Substitutions in an antibody Fv against a Lysobacter helix-turn-helix protein

The target is a helix-turn-helix family protein from Lysobacter.

Target sequence: MPNLATILKDEIARISRKECRRLVDPLKKQVAAQRQDIASLKRERDSLKREVAALNKALNKPGNKAVAAKPQAESEGRHRFSAAGLRTLRKKLGVSAEEFGKLIGASGQSVYNWEQEKARPRQALLQQIAALRGIGKRQAQKLLEAG

Starting heavy and light chains, each numbered sequentially: VH: EVQLQQSGAELVKPGASVKLSCTASGFPITFSFIHWVKQRPEQGLEWIGRIVPQLGEIKYDPKFQGKATITADTSSNTAYLQLSSLTSEDTAVYYCARENDDYYWGQGTTLTVSS VL: DIVLTQSQKFMSTSVGDRVSVTCKASQNISSGLAWYQQKPGQSPKALIYSASNRYSGVPDRFTGSGSGTDFTLTISNVQSEDLAEYFCQQDYSSLYTFGGGTKLEIK

Predicted structure:
């Protein structure tokens, strides 16, 4: 039956194409998303370049008092708050809620409330929480001993 | 990538003051211990003091009390060492170092005090 | 103040050897001792913290040992790039101090 060998070859080819699409399609979607992100970052880079050029030009004008333009908050990127992330961080540092509060200038009750999702830390405290992600248990202990 | 960049060499006269800088890149100095260390030829390393910028906590070796002033500016990610009433004994290389779970040293700043 | 004494000011060794640099504290500092390497013309680099823990990226031929008052940095299988001065430093006190240093020469 020569048609049987042809039918098997066709079916193997169909199954193989289906499995390749299943593996490749998620990667294509991820690549497309990354290309969109790159384009957005390029536009933001170009906008920031124009802003720097404008600020430099303003600073070179004689007789102007410099407007105190510190381009600070636009690149801030919102620090995301996650109560689970905070609990993980405090466990990593090996400190109590009160000790964690001492490091960032907050009360232990505030730290507890954030972990229980009863409140959210303000943006300034989120920046300090983010900076603590760069330290470990040994450094946290040294900081507590210093203060 | 992680760097401490110190200000350039200084040549100053006795009696003057100087302010040395140490700018961090690749990490915030907020929760770091930023140390200052003096090194003269044949005299090894002398710890001057350190600052924890977030805590505003500063410690000095007693030998440098009144000679050295350590400050930091978290917005520019920079620590400073000011030396006053300079004498020939202040001629040295001055290092900043960042203590965290890692420990990194700056490249050093040569200070020469000469009439 | 806590004085750290490195009694060997100079040492010579050969590539492939094992060498030990010692540091003695004037009082019990538990394990609050670190070791630094300074190659000629370079800034110091941290090797060891808490007497025996290597910093990230430090080769495992560098081994710290000791507690209390007597501490040792051992360099096994010495390499030519280990030509440097080695300093101990204590962080047991909030007022840090350094040892006088040990210059290691490679023949």

Every structure and binding effect described here is a computer prediction, not a measurement.

1. Q: Relative to the starting baseline, is the heavy L55K design a tighter or a looser binder?
A: Tighter, by prediction, and it becomes the baseline for the next substitution. The starting Fv cannot be placed reliably on the target, so the leucine has no contacts to compare. The new lysine, in CDR-H2, only grazes target K102, L143 and G147. A flexible, charged side chain may suit this edge of the interface better than a hydrophobic one, but such faint contacts do not explain the gain.

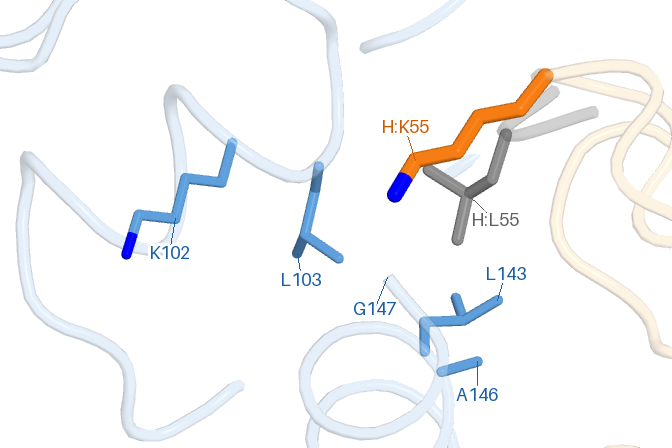
Heavy L55K, with the old side chain in gray, the new one in orange, and target K102, L103, L143, A146 and G147 in blue. Throughout, dashed lines are the polar contacts of just the one model drawn; some don't hold up in repeat predictions, and the text doesn't count them.

2. Q: After the heavy N100H substitution, does binding to the target go down?
A: Yes, predicted binding goes down sharply, and the baseline stays. In CDR-H3, heavy N100 rests against target I135 and Q139. With histidine there, the Fv has no dependable binding position. The imidazole ring is probably too bulky for a spot that accommodates a small amide.

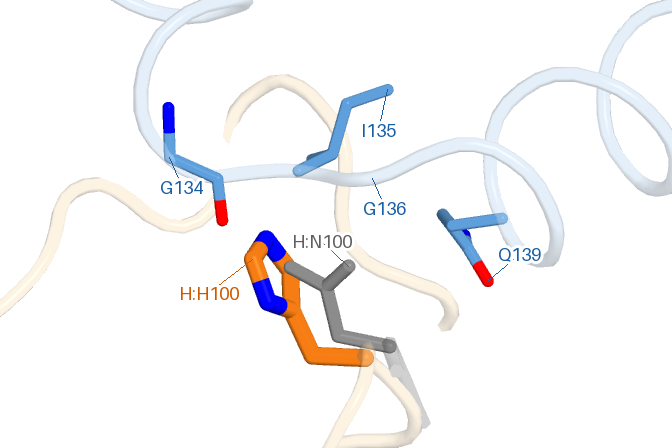
Heavy N100H, shown with target G134, I135, G136 and Q139.

3. Q: Is binding diminished in the heavy F33I design?
A: Yes, it is predicted to be greatly diminished, so the phenylalanine is kept. Heavy F33, in CDR-H1, lies against target K142 and L143, whereas the isoleucine design yields no trustworthy complex. Hydrophobicity alone seems insufficient here: a flat ring can cover a leucine and the carbon stem of a lysine in a way that a shorter, branched side chain may not.

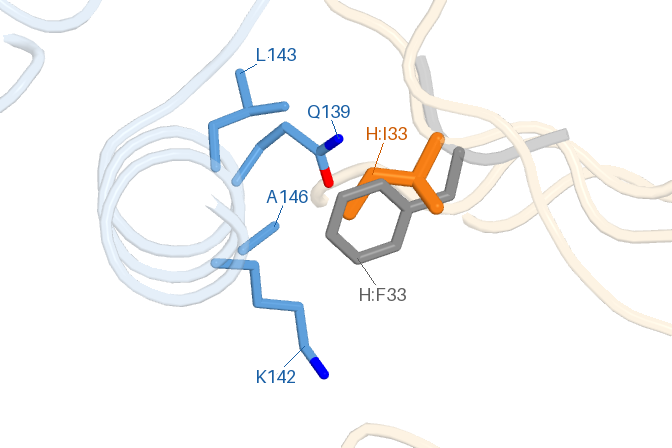
Heavy F33I, shown with target Q139, K142, L143 and A146.

4. Q: What consequence does light S94Q have for binding?
A: Computed binding becomes stronger, and the substitution joins the baseline. The serine in CDR-L3 makes no lasting contact with the target, while the glutamine forms a hydrogen bond to the backbone of target E145. Its extra length likely carries a polar group across a gap that serine cannot span.

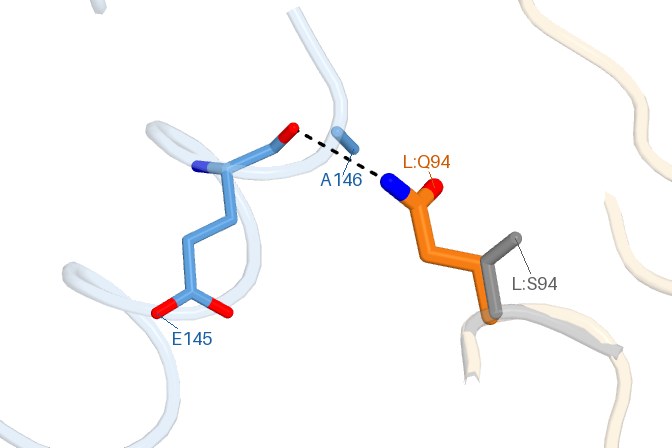
Light S94Q, shown with target E145 and A146.

5. Q: Compared with the baseline, does the light Y49D design bind more tightly or more loosely?
A: More tightly, in the model, and it is carried forward. The tyrosine at this framework position leans on target R138, and the aspartate replaces that contact with a salt bridge to the same arginine. CDR-H3 adjusts too. Heavy N100 gains a hydrogen bond to the backbone of target G136 as heavy D101 loses its own, heavy D101 settles against target R138, and the heavy E99 backbone gives up its bond to target Q139. Pairing opposite charges is the likeliest source of the gain, though the rearrangement may contribute.

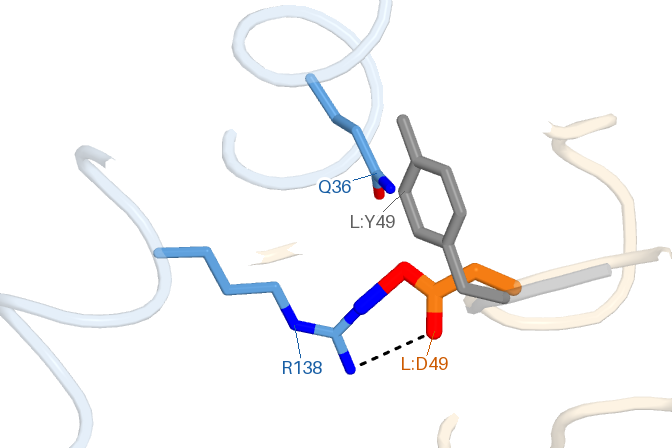
Light Y49D, shown with target Q36 and R138.

6. Q: Does binding drop after the light D91E substitution?
A: Yes, it is expected to drop steeply, and the aspartate stays. Light D91, in CDR-L3, forms salt bridges with target R138 and K142. Glutamate has the same charge but holds no stable contact with the target. Among other changes, heavy N100 and heavy D101 lose their hydrogen bonds to the backbones of target G136 and R138 respectively, although heavy D101 picks up the one to target G136. One extra methylene apparently puts the carboxylate out of position.

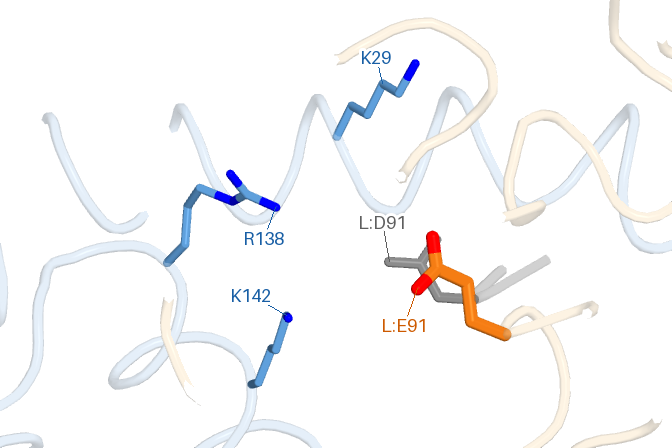
Light D91E, shown with target K29, R138 and K142.

7. Q: Does light Y96H diminish binding to the target?
A: Yes, modelled binding is much diminished, so the baseline is unchanged. Light Y96, also in CDR-L3, hydrogen-bonds to target K142, and histidine keeps no regular contact, presumably because it is too short to reach where the tyrosine hydroxyl sits. New contacts elsewhere, including heavy F31 with target L103 and heavy F33 with target A146, do not offset this and other losses, such as the bond from heavy N100 to target G136.

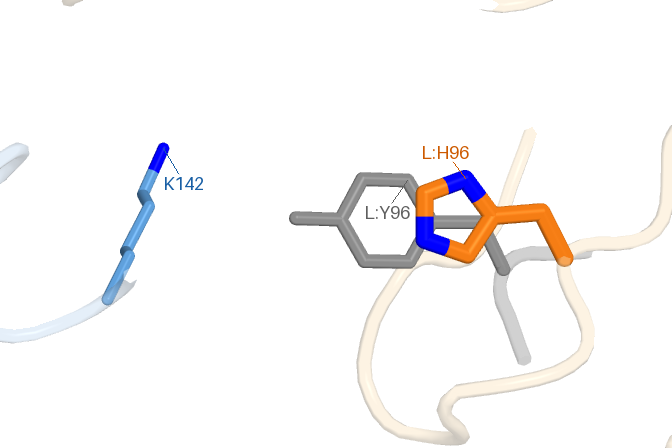
Light Y96H, shown with target K142.

8. Q: With light Y49D/S94Q now in the baseline, what effect does heavy N100H have?
A: Predicted binding again becomes far weaker, and the asparagine is retained. Heavy N100 now hydrogen-bonds to the backbone of target G134 and G136 while still resting on target I135 and Q139. The histidine design once more has no reliable placement. The improved light chain evidently cannot make up for disturbing this close fit to the target's main chain.

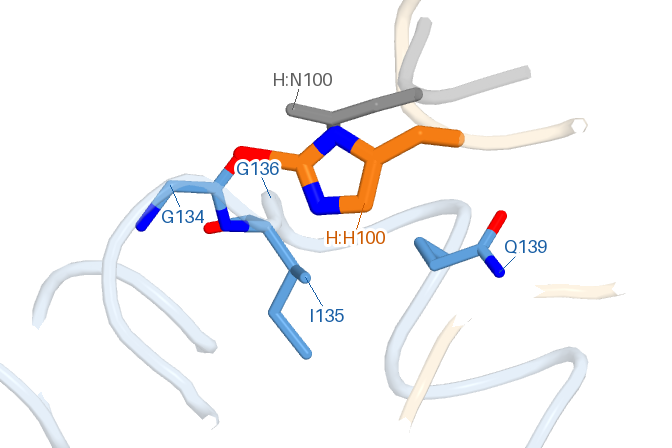
Heavy N100H, shown with target G134, I135, G136 and Q139.

9. Q: Is the heavy Q54N design a tighter or a looser binder than the baseline?
A: Much looser, by prediction, and it is set aside. In CDR-H2, heavy Q54 lies against target Q128 and hydrogen-bonds to it. The shorter asparagine bonds instead to the backbone of target L103, and the Fv shifts on the target. Heavy K55 gains a bond to the backbone of target K102, among other new contacts, but light Y96 loses its bond to target K142. Glutamine's reach seems to help hold an orientation that serves both chains.

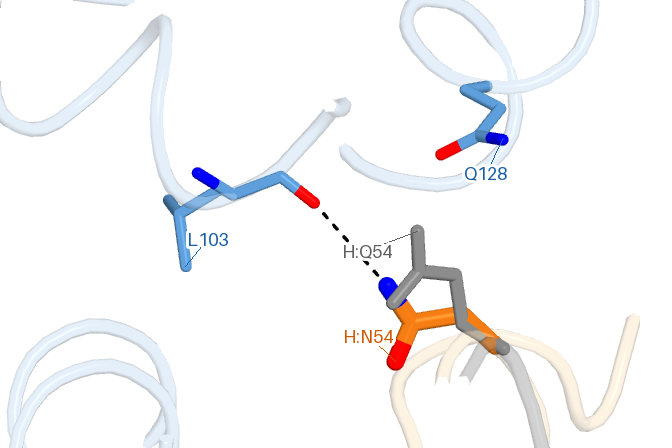
Heavy Q54N, shown with target L103 and Q128.

10. Q: Once heavy F31R is introduced, does binding go down?
A: Yes, computed binding falls a long way, and the baseline stands. Heavy F31, in CDR-H1, nestles among target Q128, A131, L132, I135 and L143, and its backbone hydrogen-bonds to target Q139. With arginine, no convincing arrangement of the complex emerges. The patch is mostly nonpolar, so it probably offers little to repay the cost of burying a charge.

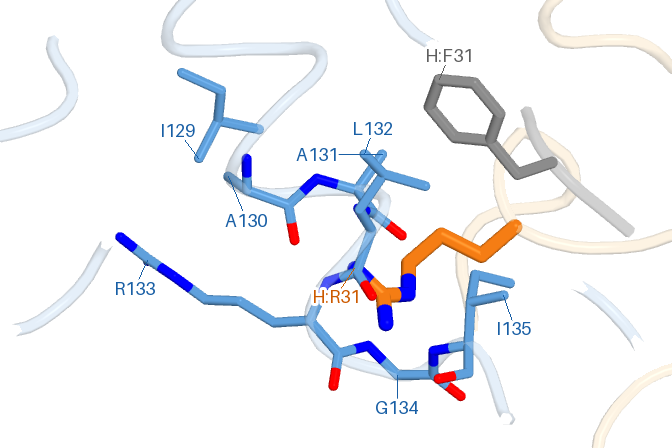
Heavy F31R, shown with the target stretch from I129 to I135.

11. Q: Is binding reduced in the light D91A design?
A: Yes, a large reduction is predicted, so the substitution is dropped. Alanine gives up the aspartate's salt bridges to target R138 and K142 and makes no persistent contact of its own. The Fv moves, and CDR-H3 trades several hydrogen bonds, losing the one from heavy D101 to the backbone of target R138. Together with light D91E, this suggests that the position needs both a negative charge and the length of aspartate.

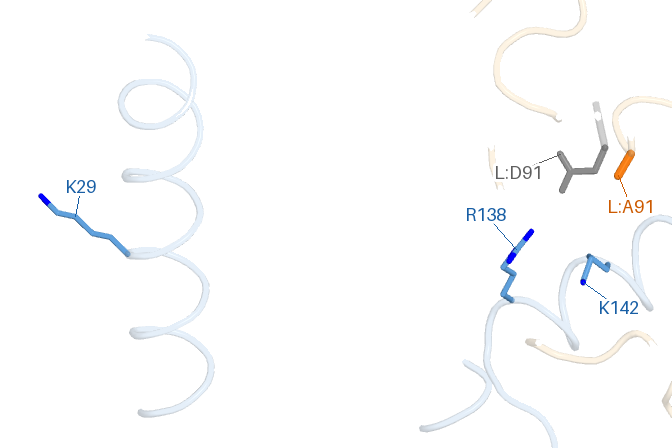
Light D91A, shown with target K29, R138 and K142.

12. Q: What does light Y55D do to binding?
A: Binding is predicted to become stronger, and this design is the new baseline. Neither tyrosine nor aspartate at this CDR-L2 position touches the target consistently, so direct contacts do not account for the result. One possibility is longer-range attraction between the added negative charge and a target site rich in lysine and arginine.

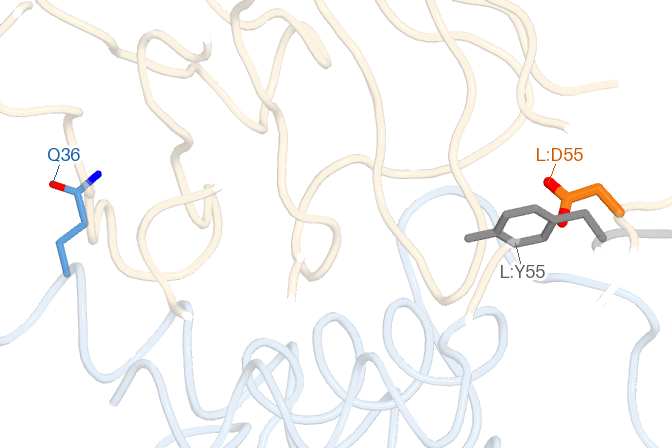
Light Y55D, shown with target Q36.

13. Q: Against the baseline, does heavy N100K make the binder tighter or looser?
A: Far looser, in the model, and it is not adopted. Lysine still lies against target G134 and I135, but it lacks the asparagine's hydrogen bonds to the backbone of target G134 and G136. Neighboring heavy D101 also rearranges, bonding to target G136 and losing its bond to the backbone of target R138. As with histidine, a larger side chain seems unable to stand in for the compact amide, and a positive charge may be a further burden near this basic surface.

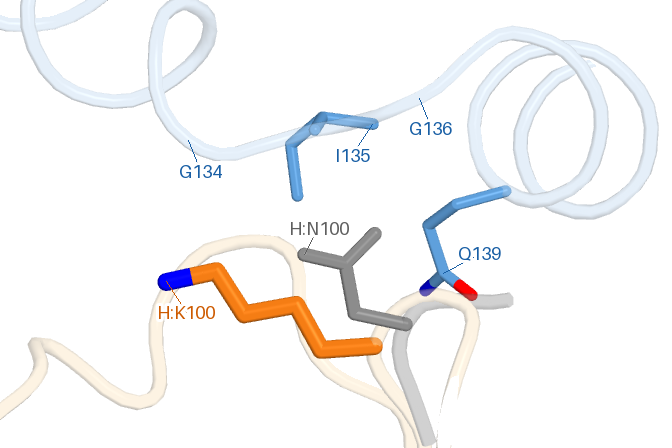
Heavy N100K, shown with target G134, I135, G136 and Q139.

14. Q: After heavy E57N, does binding to the target decline?
A: Yes, predicted binding declines, though less severely than with heavy N100K, and the glutamate stays. Heavy E57, in CDR-H2, only brushes target A146, and asparagine likewise only brushes target A146 and G147. Elsewhere, heavy F31, F33 and K55 gain contacts, while heavy T30 parts from target A131 and heavy N100 from target I135 and G136. The local contacts explain little, so the cause may be these indirect changes or the lost negative charge.

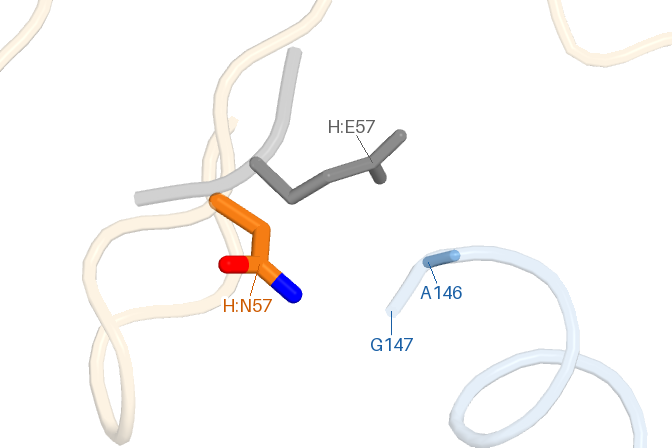
Heavy E57N, shown with target A146 and G147.

15. Q: Is binding diminished by heavy F33Y?
A: Yes, it is computed to be severely diminished, and the baseline is kept. The phenylalanine here sits against target Q139, K142 and L143, and adding just a hydroxyl leaves the Fv without a well-defined position. The ring tip may have no room for that group, or no partner for it. Alongside heavy F33I, this points to a preference for a plain, nonpolar aromatic ring.

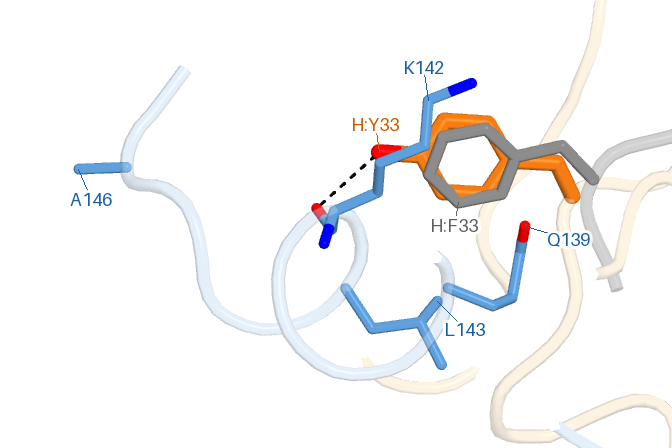
Heavy F33Y, shown with target Q139, K142, L143 and A146.

The best design overall combines heavy L55K with light Y49D/Y55D/S94Q. It is predicted to bind far better than the starting Fv, and its interface is modelled with confidence.

Final sequence: VH: EVQLQQSGAELVKPGASVKLSCTASGFPITFSFIHWVKQRPEQGLEWIGRIVPQKGEIKYDPKFQGKATITADTSSNTAYLQLSSLTSEDTAVYYCARENDDYYWGQGTTLTVSS VL: DIVLTQSQKFMSTSVGDRVSVTCKASQNISSGLAWYQQKPGQSPKALIDSASNRDSGVPDRFTGSGSGTDFTLTISNVQSEDLAEYFCQQDYSQLYTFGGGTKLEIK

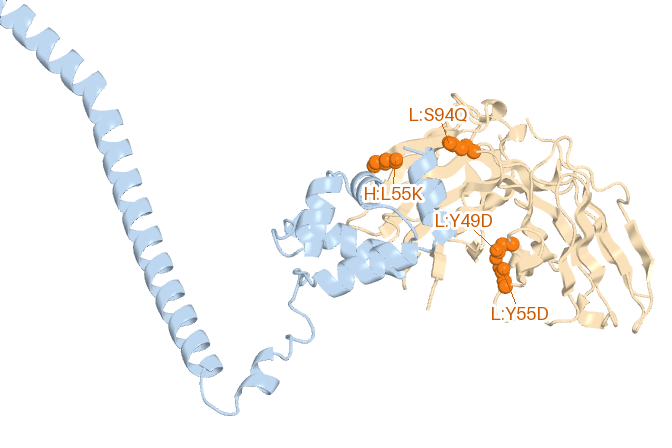
The whole final complex, with the target in pale blue, the binder in pale orange, and the side chains of heavy L55K and light Y49D/Y55D/S94Q as orange spheres.

The predictions favor a binder that covers the target's nonpolar patch and pairs with the positive charges beside it. Phenylalanines do much of the covering: heavy F31 on target A131, L132, I135 and L143, and heavy F33 on target Q139, K142 and L143, supported by heavy P28, T30 and V52. Acidic side chains do the pairing. In the final complex, light D49 forms a salt bridge with target R138, and light D91 and heavy E99 with target K142, while light S50 and Y96 add hydrogen bonds to the arginine and the lysine respectively.

Around this core, the predictions favor polar side chains of the proper reach: heavy N100 for the backbone of target G134 and G136, heavy D101 for that of target R138 and Q139, heavy Q54 for target Q128, and light Q94 for the backbone of target E145. Heavy K55 and light D55 are also favored, despite little or no direct contact.

The changes to avoid, by prediction, are a positive charge in place of heavy F31, a branched or hydroxylated replacement for heavy F33, a larger residue at heavy N100, and removal of the acid at light D91 or, less seriously, heavy E57. Even mild-looking substitutions such as light D91E, light Y96H and heavy Q54N are expected to be costly, so established polar contacts appear to depend on side-chain length as well as chemistry.